Target, a carboxymuconolactone decarboxylase-like domain-containing protein from Alphaproteobacteria: MTSEALHTDTYARGKALSEQVNPGMEEALQARYDALVPGLSRTIVDVAYGQFYTRGTVDEKTRLLATVAALAALGGQTRPQLKVNVASARAVGATREEISEIIFQMALYGGLPSMINALNAAIEVFEAEEAADG

Starting design, a 92-residue minibinder: QSPAEKAKELAKNAKTEDEQRKAIMKFLNALRFSGGKDVSKLYDFADTIKRKNPDKFDYFKSYVRNNPAIFAAHAGISVDELRAKIRYIAGR

Computed backbone of the complex, before any changes:
Amino acid sequence: MTSEALHTDTYARGKALSEQVNPGMEEALQARYDALVPGLSRTIVDVAYGQFYTRGTVDEKTRLLATVAALAALGGQTRPQLKVNVASARAVGATREEISEIIFQMALYGGLPSMINALNAAIEVFEAEEAADG
Amino acid sequence: QSPAEKAKELAKNAKTEDEQRKAIMKFLNALRFSGGKDVSKLYDFADTIKRKNPDKFDYFKSYVRNNPAIFAAHAGISVDELRAKIRYIAGR
């Protein structure tokens, strides 16, 4: 894709992707945050979804695992986002073992306490997978 | 009209499983970004689908059973609360 094509119709591309994989995200963000930060919800759709996630160079599983690694290394304040991305990675075929290994290795970049906190968040996601069995 | 109310209207009128999946996800995102204030609305959402769109209520039950981690993560609820929600929904 050319440089110009990467920046053409980015909101439309971002909206199409976000409504497929995370329907209602823009509307929910808008309702909670846009009065405080005008344009926040549209910017996330346009930039994150329309300009980053739709580049196509890496597949969805690889991108989600890279996101899990980054959030694990950033530490505890990313816990809600980390849980969403662990669950999304599981839904596209990433194994518990792959996710756990990636989080473990992030201790090199974010430290042992951050890695343990991230692993505990992932365990909560894995336990949620079994909730319907009880 | 709130995002949760819009999602409920979509779920009442969903004609395909994909439309219902999207309506369910829209509702869960509305809960997640409500700051926890609207979690009790999940029971009303489920009851409304059961009454107004029973064929798609079977899909809703299947969705929760088959996607508990996605459900919990997007709703912003704990494993314990997810288990309570699943028991309530499955018992209806």

The site has two main parts. Binder helix 2 lies along the target's Asn22–Pro23–Gly24 loop and its flanking helices. Binder helices 5 and 6 cover a helical surface that includes target Val84, Ala87 and the stretch from Glu124 to Ala132. All structures and binding outcomes here are computed, and none has been checked by experiment.

## Candidate 1: Ile86Leu

With isoleucine 86 changed to leucine, the binder is predicted to hold the target about as tightly. Both isomers reach from helix 6 to target Ala131 and Ala132, suggesting that branching matters little here. The starting design remains the running best.

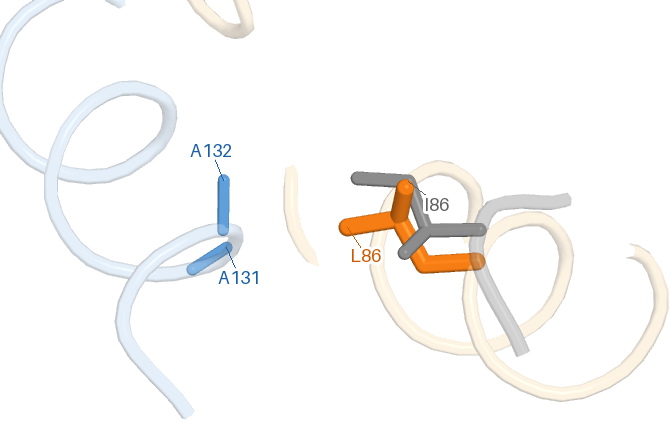
Ile86Leu beside target Ala131 and Ala132, with the old side chain gray, the new one orange and target residues blue. The close-ups each come from a single predicted structure, whose polar contacts are dashed; only those that persist from model to model count as bonds in the text.

## Candidate 2: Val79His

Valine 79 to histidine: predicted binding deteriorates versus the running best. In helix 6, valine rests against target Glu124, Glu127 and Ala128, whereas histidine meets Ala132 instead, and contacts along binder helix 5 shift too. The larger, more polar ring probably cannot use valine's seat. Valine stays.

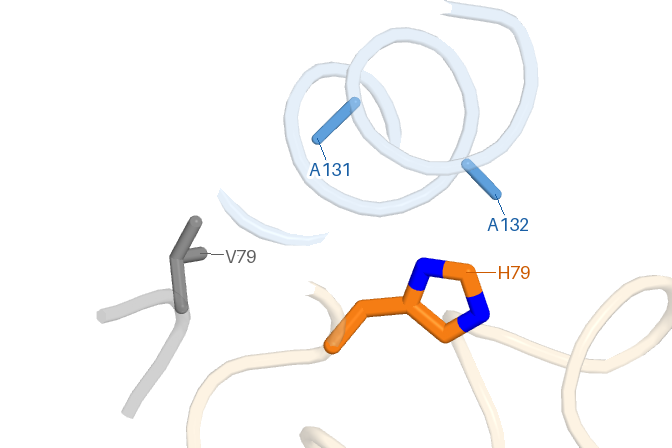
Val79His near target Ala131 and Ala132, with the old binder laid onto the new pose.

## Candidate 3: Arg65Leu

The arginine 65 to leucine mutant looks like a large step backward in the prediction. This helix 4 arginine only grazes target Ala132, yet the variant cannot be placed reliably on the target. So slight a contact does not explain the loss, and arginine is retained.

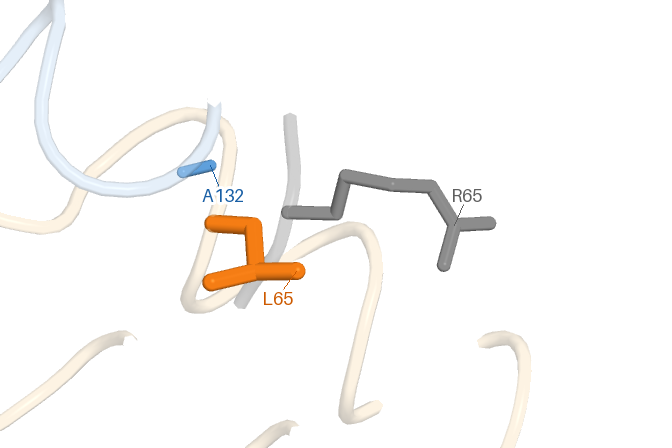
Arg65Leu near target Ala132, with the variant laid onto the earlier design's pose.

## Candidate 4: Arg32Ala

The modelled interaction between the target and the arginine 32 to alanine variant suffers badly. From helix 2, arginine brushes target Pro80, Gln81 and Val84; with alanine, the binder's position is uncertain. Reach or charge may matter more than those light contacts suggest. The mutation is dropped.

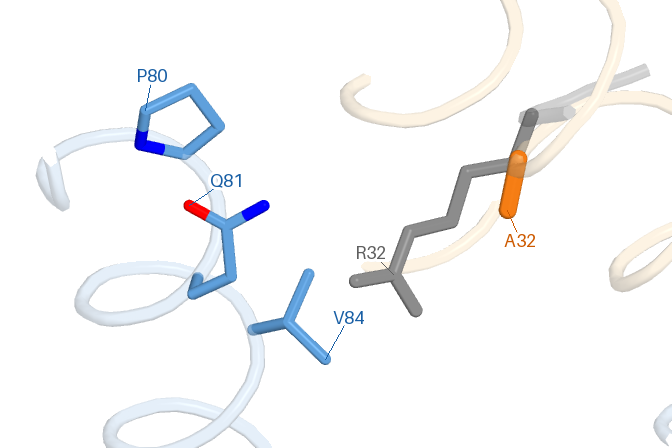
Arg32Ala beside target Pro80, Gln81 and Val84.

## Candidate 5: Ile70Trp

With isoleucine 70 changed to tryptophan, the binder is expected to bind far less tightly. Isoleucine in helix 5 fits against target Ala87 and Ala91, while the variant has no dependable binding arrangement. Packing against alanines brings helices close, plausibly leaving no room for an indole ring. Isoleucine stays.

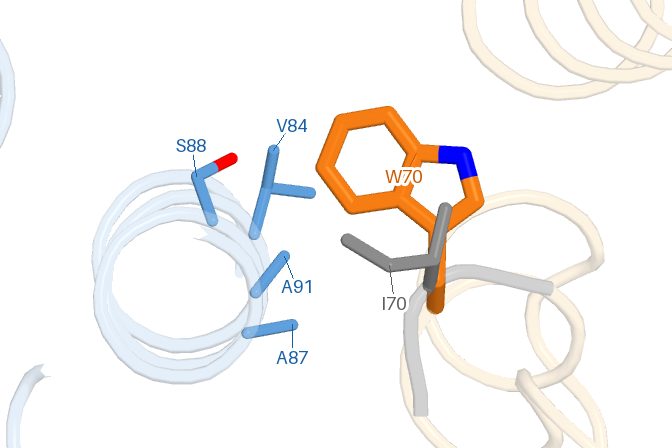
Ile70Trp among target Val84, Ala87, Ser88 and Ala91.

## Candidate 6: Pro68Ile

Proline 68 to isoleucine: computed binding falls far below the running best. Proline in helix 5 sits against target Ala128 and Glu129, and its replacement leaves the docking unresolved. Hydrophobicity alone seems a poor substitute for the compact ring, which is kept.

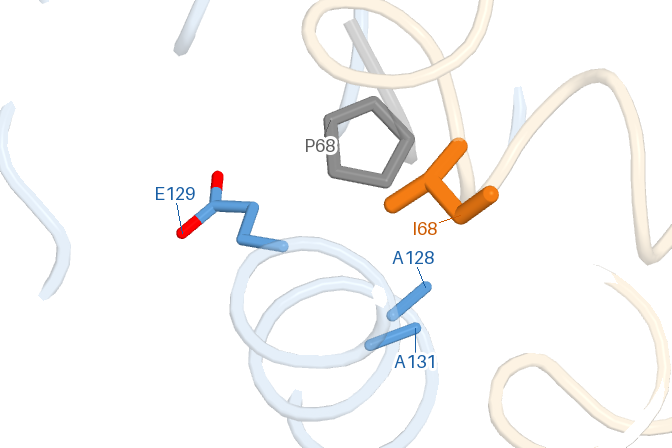
Pro68Ile near target Ala128, Glu129 and Ala131, with the variant laid onto the earlier design's pose.

## Candidate 7: Arg32Met

The arginine 32 to methionine mutant looks like a major setback for predicted binding. Arginine's faint contacts with target Pro80, Gln81 and Val84 give way to a complex too uncertain to interpret. Since a long neutral chain fails as alanine does, the charged guanidinium group may be what counts. Arginine remains.

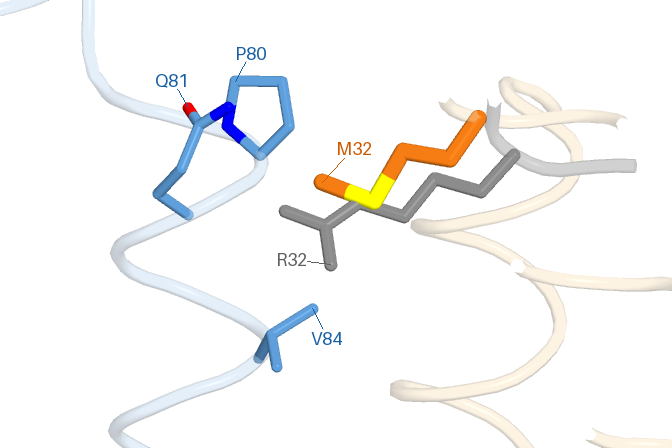
Arg32Met beside target Pro80, Gln81 and Val84.

## Candidate 8: Asn29Tyr

The predicted interaction suffers severely when asparagine 29 changes to tyrosine. This helix 2 asparagine hydrogen-bonds to target Asn22 and the backbone of target Pro23, and touches target Met25. The variant yields no trustworthy placement, probably because a bulky phenol cannot reproduce the small amide's bonding geometry. Asparagine stays.

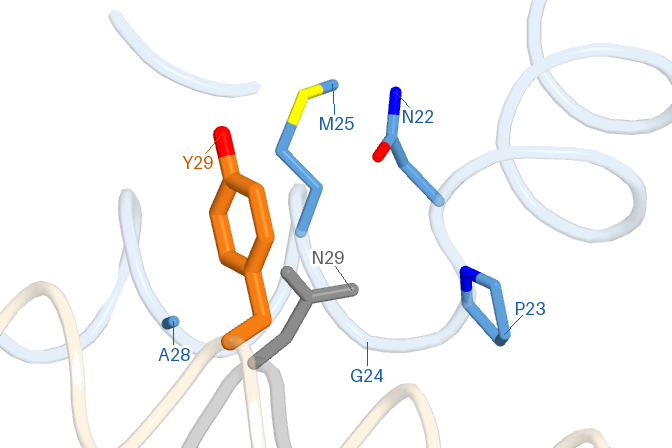
Asn29Tyr against target Asn22, Pro23, Gly24, Met25 and Ala28.

## Candidate 9: Lys26His

With lysine 26 changed to histidine, the binder is predicted to bind more tightly. This helix 2 position gives up a salt bridge to target Glu19 but keeps its backbone hydrogen bond with target Pro23 and its packing against Pro23 and Gly24. A compact ring may suit this loop better than a flexible chain.

Elsewhere, binder Asn29 gains contact with target Gly24, and binder Phe33 loses target Tyr33. Both shifts also occur in candidates 1 and 2, so they are unlikely to explain the gain. The His26 design becomes the running best.

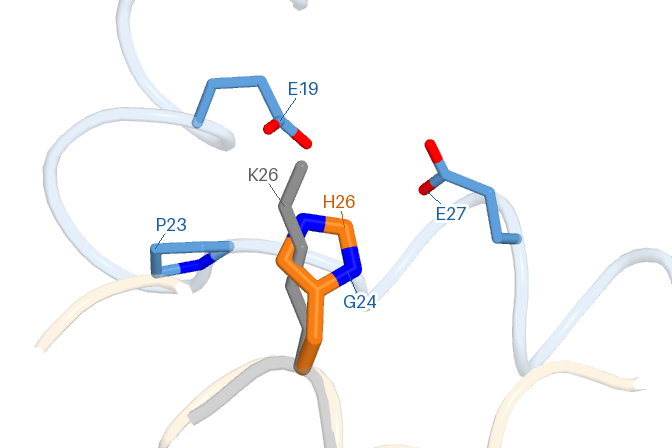
Lys26His beside target Glu19, Pro23, Gly24 and Glu27.

## Candidate 10: Pro68Val

Proline 68 to valine: modelled binding deteriorates sharply versus the running best. Valine keeps target Ala128 but loses Glu129. Binder Met25, Arg32 and Ala69 also part from target Asn22, Val84 and Glu129, respectively, although binder Asn29 adds a hydrogen bond to the target's Asn22 backbone. Such scattered changes suggest that proline helps seat the whole binder, and it is retained.

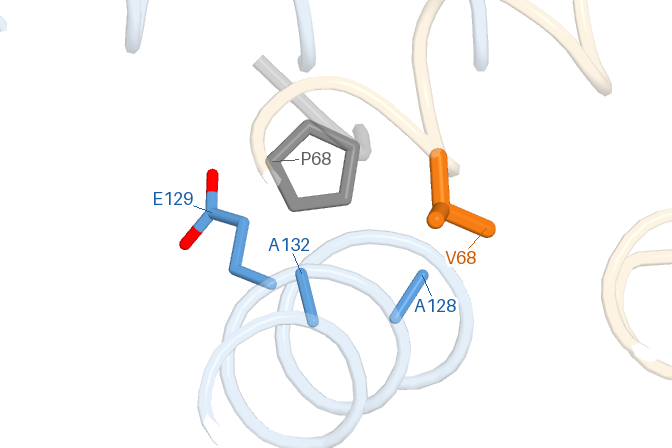
Pro68Val near target Ala128, Glu129 and Ala132.

## Candidate 11: His74Phe

The histidine 74 to phenylalanine mutant looks like an improvement in predicted binding. This helix 5 histidine hydrogen-bonds to target Asn22 in the starting design, but in the running best it leans on target Val84, as phenylalanine does. A nonpolar ring is plausibly the better partner for valine's methyl groups. Phe74 is carried forward with His26.

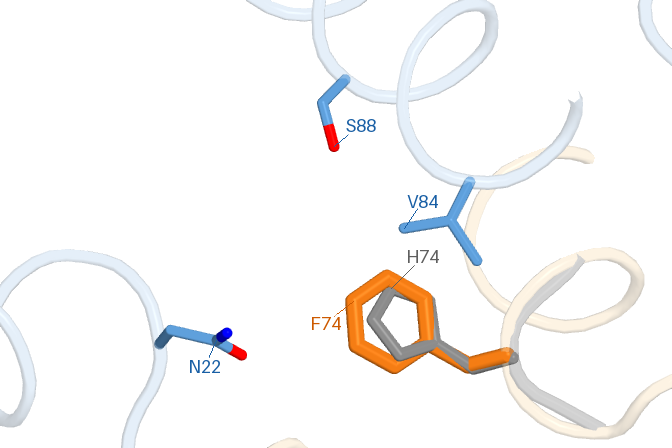
His74Phe among target Asn22, Val84 and Ser88.

## Candidate 12: Ile86Leu

The computed interaction is essentially unaffected by isoleucine 86 to leucine, now tried alongside His26 and Phe74. Either side chain again covers target Ala131 and Ala132, consistent with their similar size and chemistry. The running best keeps isoleucine.

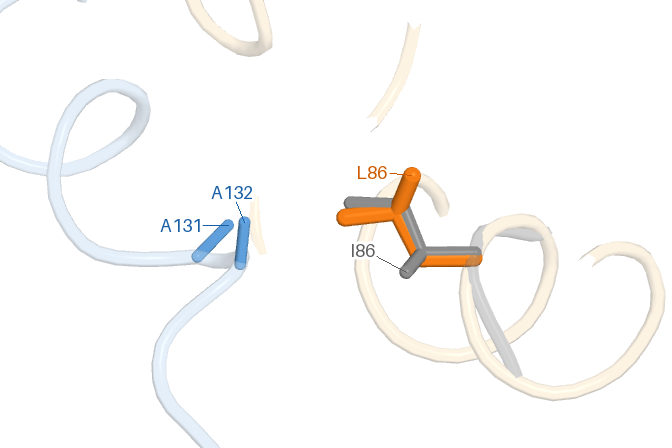
Ile86Leu beside target Ala131 and Ala132.

## Candidate 13: Pro68Ser

With proline 68 changed to serine, the binder is predicted to bind much less tightly. Serine loses target Glu129 and only skims Ala128, and the changes elsewhere repeat those seen with valine. A small polar residue thus joins two hydrophobic ones in faring poorly, pointing to proline's ring shape or backbone constraint. Proline stays.

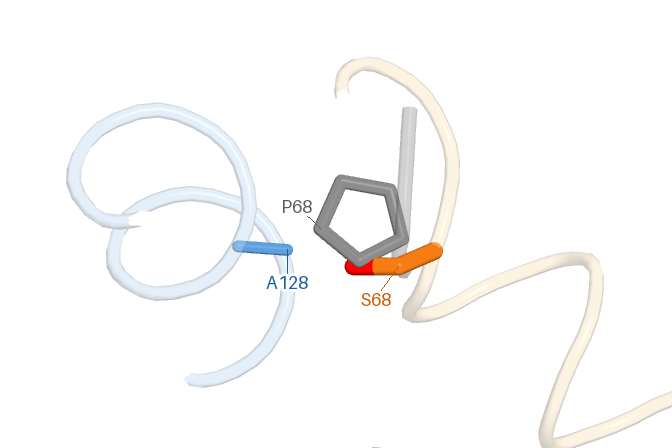
Pro68Ser near target Ala128, with the old binder laid onto the new pose.

## Candidate 14: Lys22Pro

Lysine 22 to proline: expected binding drops steeply from the running best. Both residues touch target Pro23, but across the interface binder Ile86 loses target Ala131 and Ala132. Proline lacks the backbone hydrogen used in helical bonding and may distort helix 2, tilting the binder. The mutation is discarded.

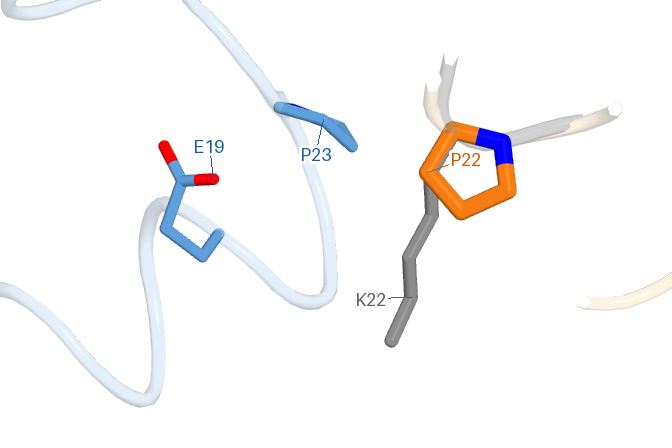
Lys22Pro beside target Glu19 and Pro23.

## Candidate 15: Lys85Ile

The lysine 85 to isoleucine mutant looks like a step forward in the prediction. Neither residue at this helix 6 position makes a lasting contact with the target, so the contacts do not explain the gain. Better packing within the binder is one possibility. Ile85 joins the running best.

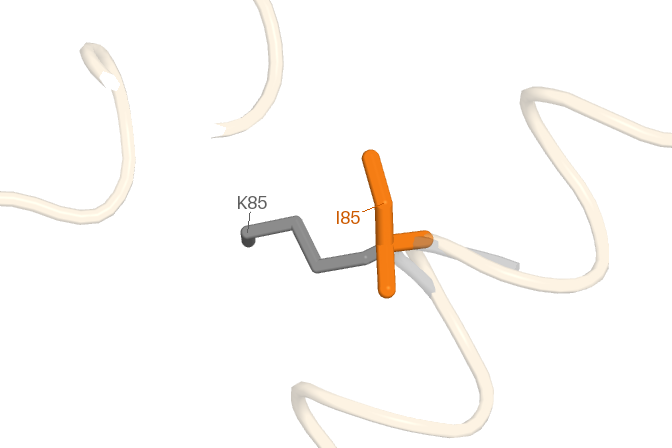
Lys85Ile, with no target residue close enough to be drawn.

## Candidate 16: Arg83Lys

The modelled interaction between the target and the arginine 83 to lysine variant is about unchanged. Both long, positive side chains lie against target Ala131 from helix 6, probably through their hydrocarbon stems. Arginine is kept.

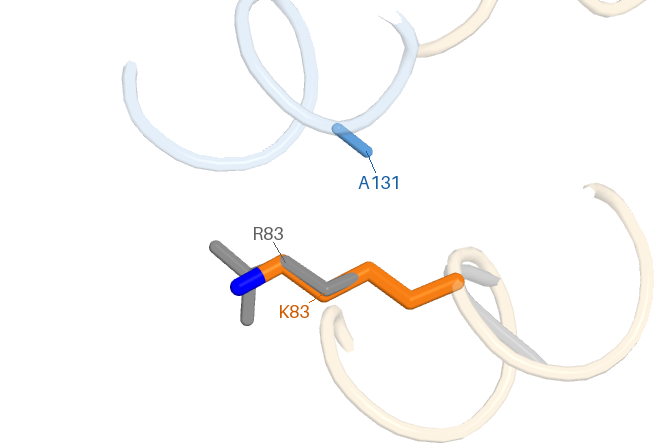
Arg83Lys beside target Ala131.

## The final design and what the target wants

The best design overall: QSPAEKAKELAKNAKTEDEQRKAIMHFLNALRFSGGKDVSKLYDFADTIKRKNPDKFDYFKSYVRNNPAIFAAFAGISVDELRAIIRYIAGR

It carries lysine 26 to histidine, histidine 74 to phenylalanine and lysine 85 to isoleucine. Its predicted binding is far better than the starting design's, and its interface is modelled with confidence.

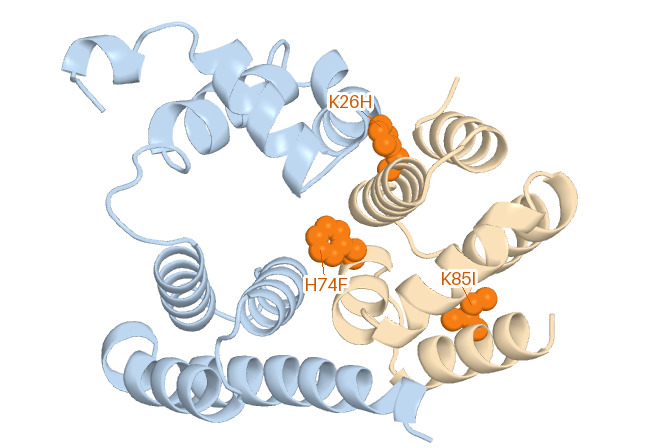
The final complex, with the target pale blue, the binder pale orange and side chains that differ from the start as orange spheres.

At the target's Asn22–Gly24 loop, the predictions favor a small hydrogen-bonding amide at binder position 29 and histidine over lysine at 26, even at the cost of a salt bridge. On the helical surface they favor close, nonpolar packing from binder Pro68, Ile70, Phe74 and Val79. Near target Ala131 they tolerate conservative swaps: isoleucine or leucine at binder position 86, and arginine or lysine at 83.

They also favor binder Arg32 and Arg65, which rest on target Val84 and Ala132 in the final model, and binder Ile85 away from the interface, so sparse contact does not make a position free to change. They argue against bulky rings at binder positions 29, 70 and 79, neutral replacements at 32 and 65, introducing proline at 22, and removing it from 68.